# Tuning a nanobody against a CreA family protein

The starting design was a 120-residue nanobody set against the strands and neighbouring loops of a CreA family protein from Vibrio parahaemolyticus. All structures and outcomes here were computed, and none was checked by experiment.

Target sequence: MIVLVKEKTSKDIKLNTLVDPEVPGVTCHVASIEADFSLADPSDSSISCRQTGEITPEMITKIDKSKSGEVVFKKSKSVFFKSMKIRRIYDPENQTLMYLSYSTKETSGSFKHSLSTVPLWGTKAYIQPTDAKIN

Starting nanobody: QVQLQESGGGLVQAGGSLRLSCAASGSIKNILLLDWDRQAPGKQRELVATILVGGFELYADSVKGRFTISRDNAKNTVYLQMNSLKPEDTAVYYCNATAREGGGGEKRYWGQGTQVTVSS

This is the structural model for those sequences.
């Protein structure tokens, strides 16, 4: 159940649905606070990502598998506000997509992050480990 | 289950350095990230630095260029090297880890904290 809470102080809780553009079988839901005319801290967000469609070997072949991964969503306001990013980082040992929501700027308030993961197990993209050598 | 033990806190003069250590034990292969947080008296706990299992590092703006998070996989230990310390860095520093749990969820585990005091 999603609850929208609206405050009289020009602050809104914003609920976004984001599909990973390189892995469209993954959908992320992001709750954040966004203000029309205030210096509200955009790093106040949470993320939940789930498989909502097929994840294919072609999709996983194309993504950045370096330690830094790649930004799949960025929201910036001004030089006085934090920018929010969502970064996908691939964990090859566990064959898992990691989605990190975080801020890169801080003018006031707290610095936070939120992590959600989507394992490839059970998808067409999962590669059977070498323990398949057990006879 | 993940167990975390911090060490390395103490009293240091402004401009000095300290290295905090966070030794991990238990189901450490399930760790997805490790954080250093801090809490000064009368203030909210704040995230200082993060290192992900793949090596991606994230820092609060207030510590960028002065603090470095690193990992020694052989010792299962994460470090926070704190240089150019300022009185405003005075806080209890907490290590915490987010680890994968059976059934597909994640759980956060906390250390007990270590005091860092920076005198002027």
């Amino acid at each position: 159940m999603i609850v929208l809470v609206k405050e009289k102080t020009s602050k809104d809780i914003k609920l976004n649905t984001l599909v990973d553009p390189e892995v469209p079988g993954v959908t992320c839901h992001v709750a954040s606070i966004e203000a029309d005319f205030s210096l509200a801290d955009p790093s106040d967000s949470s993320i939940s990502c789930r498989q909502t469609g097929e994840i294919t070997p072609e999709m996983i072949t194309k993504i950045d598998k370096s330690k830094s991964g790649e930004v799949v969503f960025k929201k910036s306001k001004s030089v006085f506000f934090k920018s929010m990013k969502i970064r996908r980082i691939y964990d090859p040992e566990n064959q898992t997509l990691m989605y990190l929501s975080y801020s890169t700027k801080e003018t006031s308030g707290s610095f936070k992050h939120s992590l959600s993961t989507v394992p490839l197990w059970g998808t067409k993209a999962y590669i059977q480990p070498t323990d398949a050598k057990i006879n | 289950q993940v167990q975390l033990q911090e060490s390395g806190g103490g009293l240091v003069q402004a401009g000095g350095s300290l290295r905090l250590s966070c030794a991990a034990s238990g189901s450490i292969k399930n760790i997805l990230l490790l954080d250093w947080d801090r809490q000064a008296p009368g203030k909210q706990r704040e995230l200082v630095a993060t290192i992900l299992v793949g090596g991606f590092e994230l820092y609060a703006d207030s510590v960028k260029g002065r603090f470095t998070i690193s990992r020694d996989n052989a010792k299962n230990t994460v470090y926070l090297q704190m240089n150019s310390l300022k009185p405003e860095d005075t806080a209890v520093y907490y290590c915490n880890a987010t680890a994968r749990e059976g059934g597909g969820g994640e759980k956060r585990y906390w250390g007990q904290g270590t005091q860092v005091t920076v005198s002027s």

Numbering runs sequentially along each chain, not by an antibody scheme, and every mutation is in the binder.

The binder's L33, D35, L47 and T50 gathered around target H113, with D35 and T50 hydrogen bonding to it. In CDR1, L32 and L33 rested on target L115. CDR2 covered a largely hydrophobic target surface including I89, M98, L100, Y102 and F111. From CDR3, R100 and E106 hydrogen bonded to target N94 and T117, respectively. This design was the first lead.

## Step 1: L33I/D35Y

Binder L33 lay against target H113 and L115, while D35 hydrogen bonded to that histidine. The modelled interaction became much weaker. No reliable pose emerged; a bulky tyrosine may have crowded the histidine, though isoleucine could also have fitted poorly.

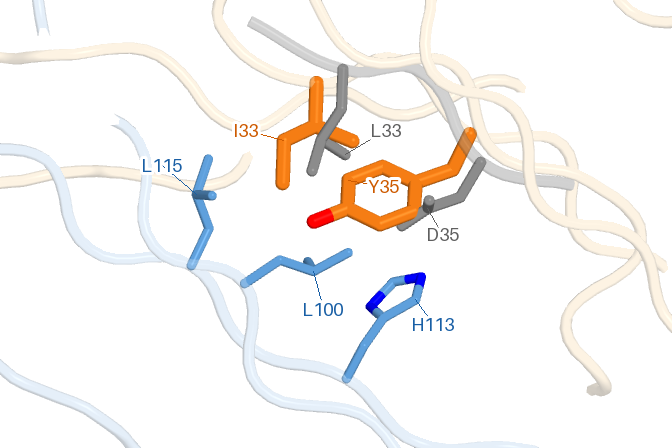
L33I/D35Y beside target L100, H113 and L115, with old side chains gray, new ones orange and target residues blue. These views use one predicted model apiece and draw its polar contacts as dashes; only those that persist from model to model count as bonds in the text.

## Step 2: L52R/Y59Q

In CDR2, L52 touched target L100 and Y59 grazed target F111. The calculation strongly disfavored the pair. The binder could not be placed confidently, perhaps because arginine brought charge onto a hydrophobic patch.

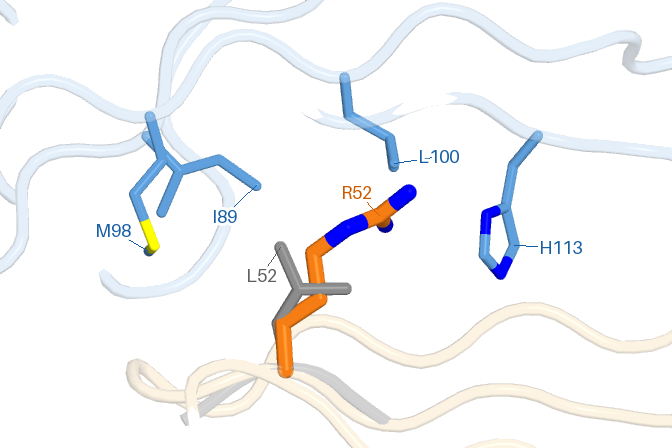
L52R overlaid on the lead's pose, near target I89, M98, L100 and H113.

## Step 3: G54D/F56Y

Binder G54 brushed target K67, and F56 nestled among target S68, R87, I89 and L100. By the model, this variant was far less likely to bind. Its pose was uncertain, and either new polar group might have been costly to bury.

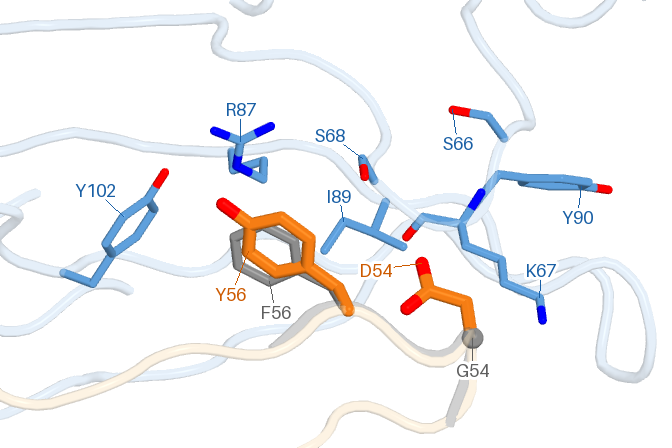
G54D/F56Y overlaid on the lead's pose, near target K67, S68, R87 and I89.

## Step 4: L32I/L33Q

Both CDR1 leucines leaned on target L115, and L33 also met target H113. Replacing them was predicted to destabilize the complex severely. Without a dependable pose, disrupted hydrophobic packing was only a plausible explanation.

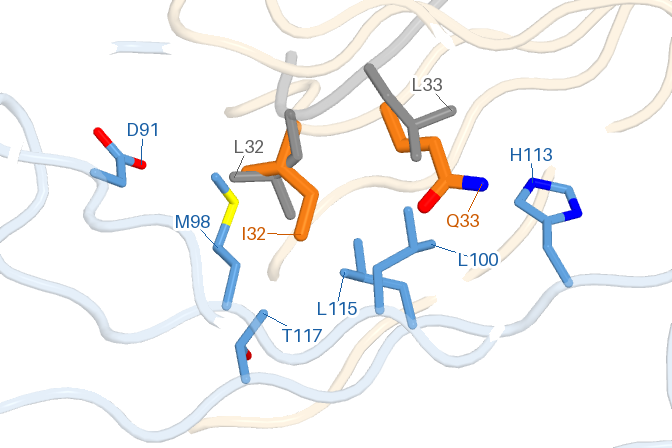
L32I/L33Q with target M98, L100, H113 and L115.

## Step 5: K29R/L33V

Binder K29 skimmed target E93, while L33 spanned target H113 and L115. The modelled interaction weakened. R29 found no lasting partner, V33 reached only the histidine, and binder T50 lost its hydrogen bond there. Valine was probably too short to span the site.

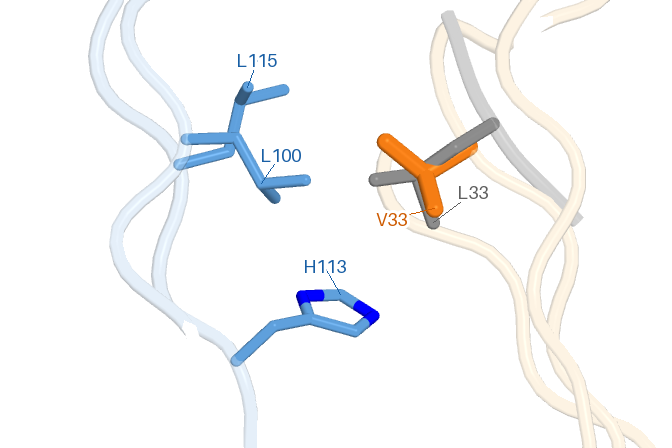
L33V with target L100, H113 and L115.

## Step 6: T98V/R100T

In CDR3, T98 had no persistent contact, whereas R100 hydrogen bonded to target N94. This pair was disfavored by the calculation. Neither new residue held the target, the pose shifted, and binder A60 left target F111. Losing arginine's reach may have contributed.

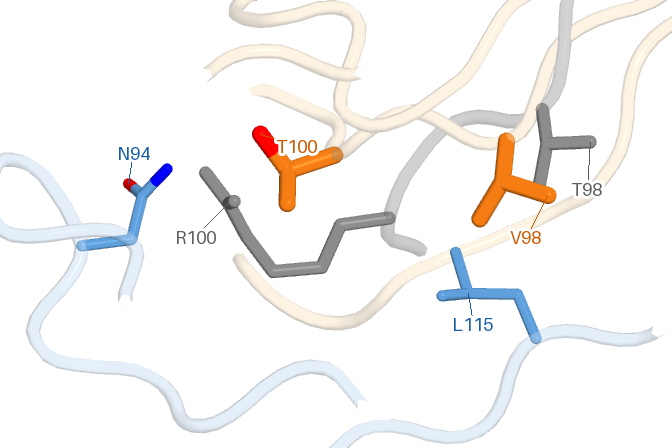
T98V/R100T with target N94 and L115.

## Step 7: L33K/G54N/F56S

Binder L33 sat on target H113 and L115, G54 lay beside target K67, and F56 filled the site around target I89. Predicted binding fell sharply. No trustworthy pose remained, plausibly because hydrophobic anchors had become a charged lysine and a small serine.

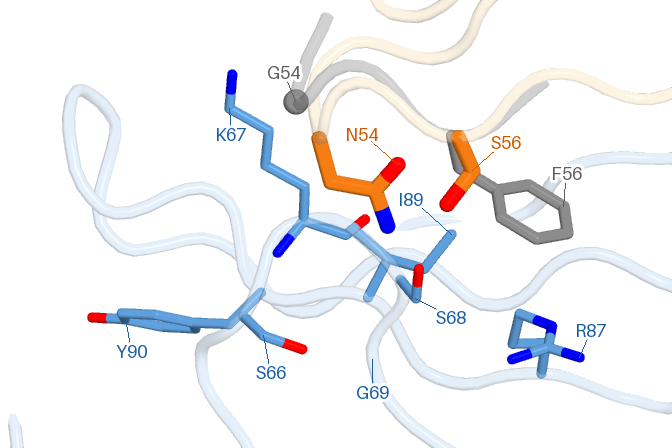
G54N/F56S overlaid on the lead's pose, near target K67, S68, R87 and I89.

## Step 8: I28V/L33M

In CDR1, I28 made no lasting contact, while L33 met target H113 and L115. The modelled interaction grew stronger, and this variant became the current lead, carrying both mutations forward.

M33 kept both partners, and V28 stayed off the interface. Binder E106 gained a hydrogen bond to the backbone of target T117, although binder L52 left target L100 and binder E46 approached the like-charged target E106. Flexible, unbranched methionine may have fitted better, but its contribution was not separated from valine's.

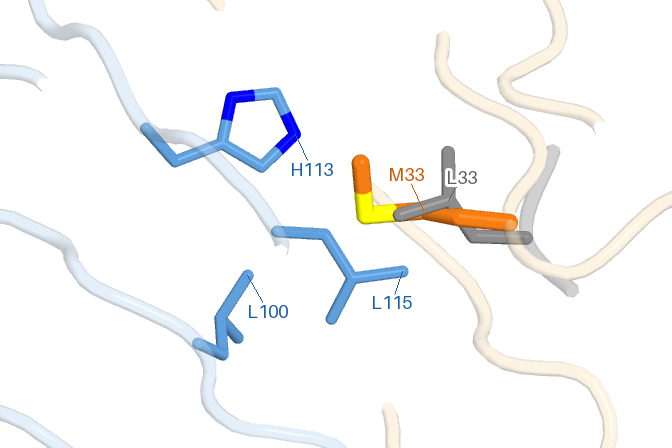
L33M with target L100, H113 and L115.

## Step 9: D35Q/V53N/F56L

Binder D35 hydrogen bonded to target H113, V53 touched target D91 and M98, and F56 contacted target S68, R87, I89 and L100. The calculation heavily disfavored these mutations.

Q35 scarcely reached the histidine, binder M33 lost it, and L56 gave up target R87 and L100. New contacts, including a hydrogen bond from N53 to target D91, apparently could not compensate.

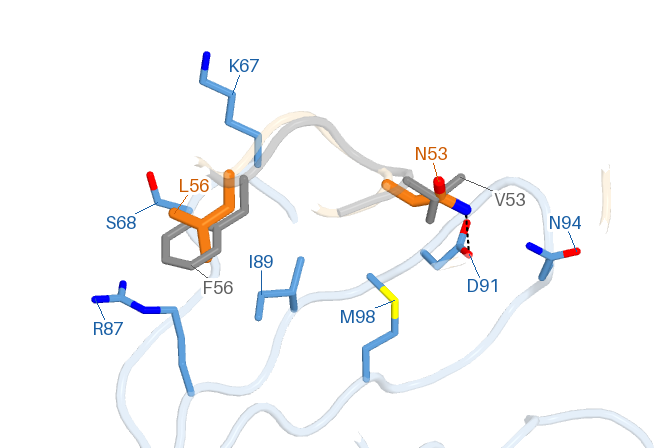
V53N/F56L with target S68, R87, I89, D91 and M98.

## Step 10: G54L/E106T

Binder G54 grazed target K67, and binder E106 hydrogen bonded to target T117, including its backbone. The model judged the variant less likely to bind. L54 gained packing against target K67, D91 and M98, but T106 had no steady partner. Shortening that CDR3 side chain probably cost more than leucine added.

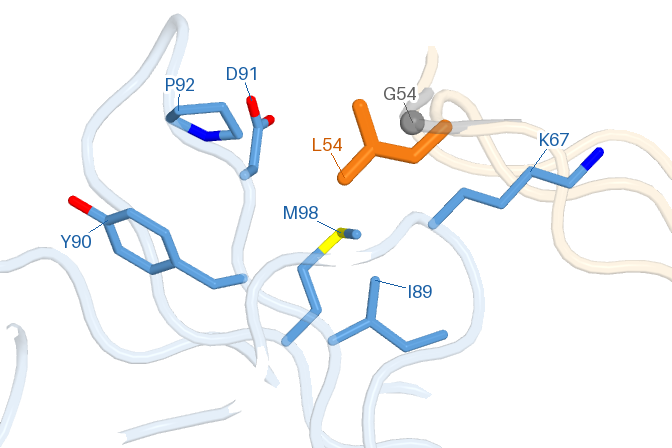
G54L with target K67, I89, D91 and M98.

## Step 11: G54T/R108K

Binder G54 and R108 only brushed target K67 and H113, respectively. The mutations were predicted to stabilize the complex, and both joined I28V/L33M in the current lead.

T54 hydrogen bonded to the backbone of target K67 and packed against K67 and I89, while K108 remained marginal. Threonine, compact and bearing both a hydroxyl and a methyl group, seemed suited to this partly polar edge, though neither mutation was tested alone.

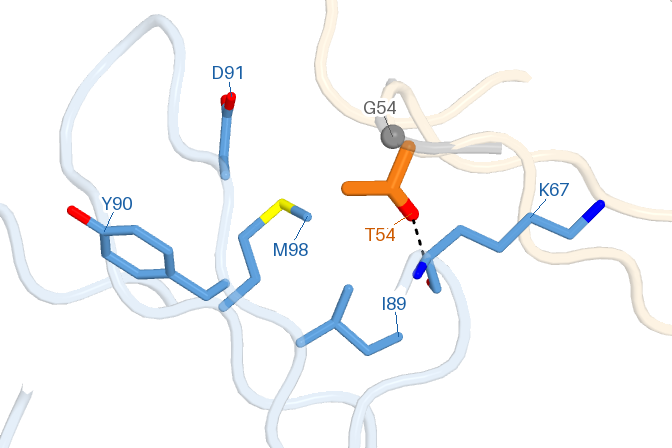
G54T with target K67, I89 and D91.

## Step 12: L52Y/L58T/Y59K

Binder L52 now rested on target I89, L58 lay against target Y102 and F111, and Y59 skimmed F111. The modelled interaction weakened greatly. The pose was unresolved; tyrosine may have crowded the surface, or threonine covered the aromatic rings poorly.

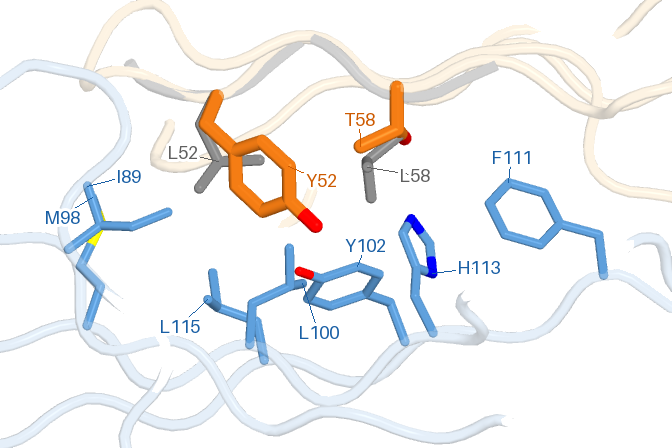
L52Y/L58T overlaid on the lead's pose, near target I89, L100, Y102 and F111.

## Step 13: L58S/E106S

Binder L58 covered target Y102 and F111, while binder E106 touched target S116 and hydrogen bonded to T117. Binding became far less likely, by the model. No convincing pose was found, and the serines were presumably too short to maintain either attachment.

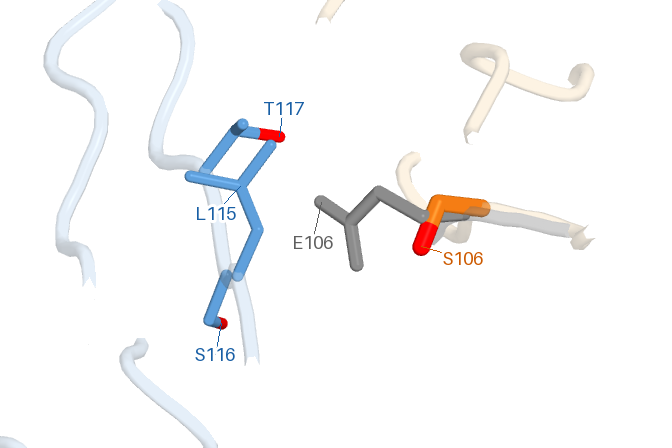
E106S overlaid on the lead's pose, near target L115, S116 and T117.

## Step 14: L32F/T54W/G55S

Binder L32 contacted target M98 and L115, T54 held target K67 and I89, and G55 brushed K67. The calculation came out strongly against this set.

F32 met target T96, M98 and T117 but left L115. W54 traded its backbone hydrogen bond for one to target D91 and reached P92 and E93, while S55 stayed peripheral. The large rings probably could not fit where their predecessors had.

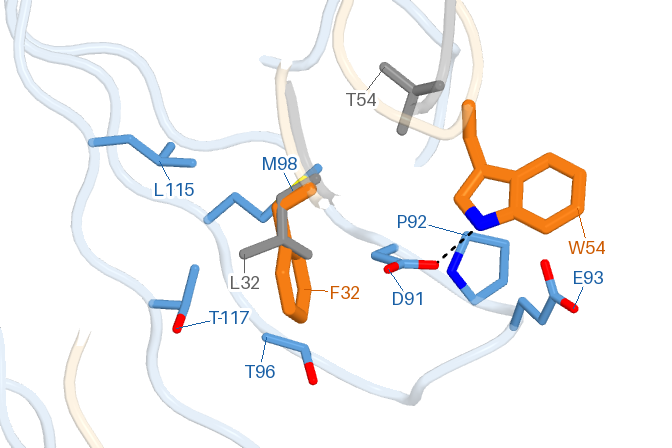
L32F/T54W with target D91, P92, E93, T96, M98 and T117.

## Step 15: L52I/T54K/R100K

Binder L52 and T54 both touched target I89, T54 also bonded to target K67's backbone, and R100 by now only grazed target N94. A large destabilization was predicted.

I52 contacted target I89, M98 and L100. K54 lay along target I89, D91 and P92 without the backbone bond, K100 had no steady contact, and binder E106 lost packing against target T117. The missing hydrogen bond may have outweighed the added packing.

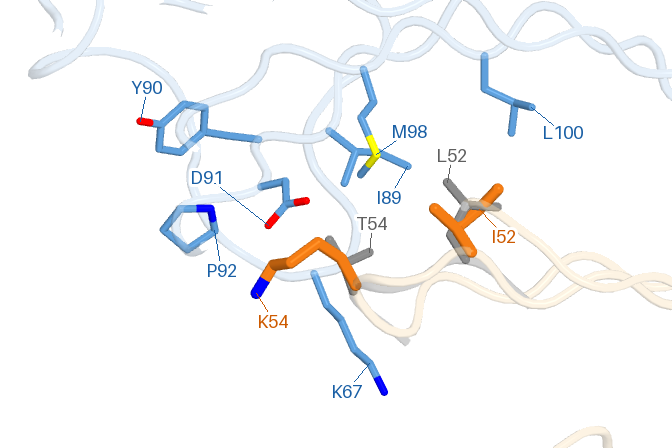
L52I/T54K with target K67, I89, D91, M98 and L100.

## Step 16: N30R/G105A/E106Q

Binder N30 and G105 had no persistent partners, while E106 engaged target S116 and T117. The calculation favored this variant, which became the current lead.

Q106 hydrogen bonded to the backbone of target L115 instead, and binder T54 gained packing against target D91. R30 and A105 made no steady contact. Glutamine retains glutamate's length and can also donate hydrogen bonds, which may have suited the strand, but the contacts did not settle which mutation helped.

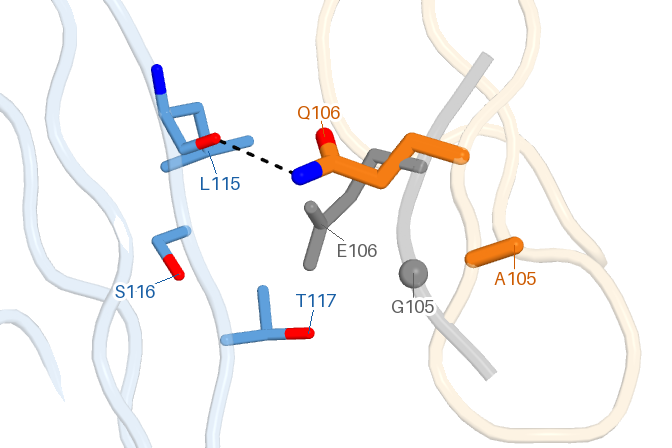
G105A/E106Q with target L115, S116 and T117.

## What this target wants from a binder

The best design overall carried I28V/N30R/L33M/G54T/G105A/E106Q/R108K. Its interface was confidently modelled, and its predicted interaction was far stronger than the starting design's.

Final nanobody: QVQLQESGGGLVQAGGSLRLSCAASGSVKRILMLDWDRQAPGKQRELVATILVTGFELYADSVKGRFTISRDNAKNTVYLQMNSLKPEDTAVYYCNATAREGGGAQKKYWGQGTQVTVSS

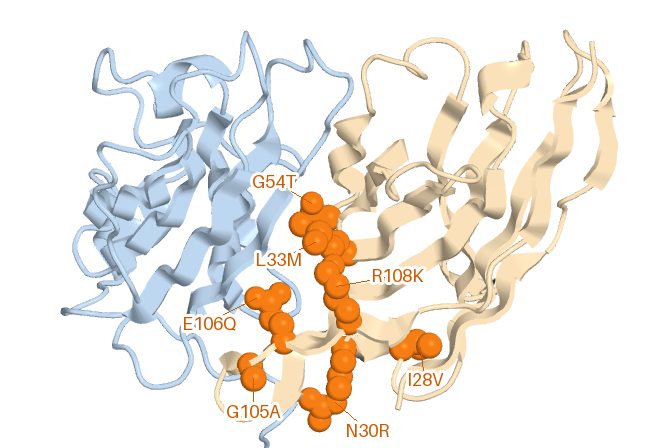
The final complex, with the target pale blue, the binder pale orange and side chains that differ from the start as orange spheres.

The predictions favored keeping binder D35 and T50 as hydrogen-bonding partners for target H113, surrounded by hydrophobic side chains: L32 and M33 on target L115, and L47 and L58 on target F111. In CDR2, they favored aliphatic L52 and V53 near target M98, with aromatic F56 reaching target R87, I89 and L100. At the edges, the preferred designs bonded to target backbone through a compact threonine at binder position 54 and a long polar side chain at 106.

The calculation disfavored variants with polar or β-branched residues at binder position 33, large residues at 54, short ones at 58 or 106, or replacements for D35 or F56. Because every step combined mutations, these patterns were clues rather than isolated effects.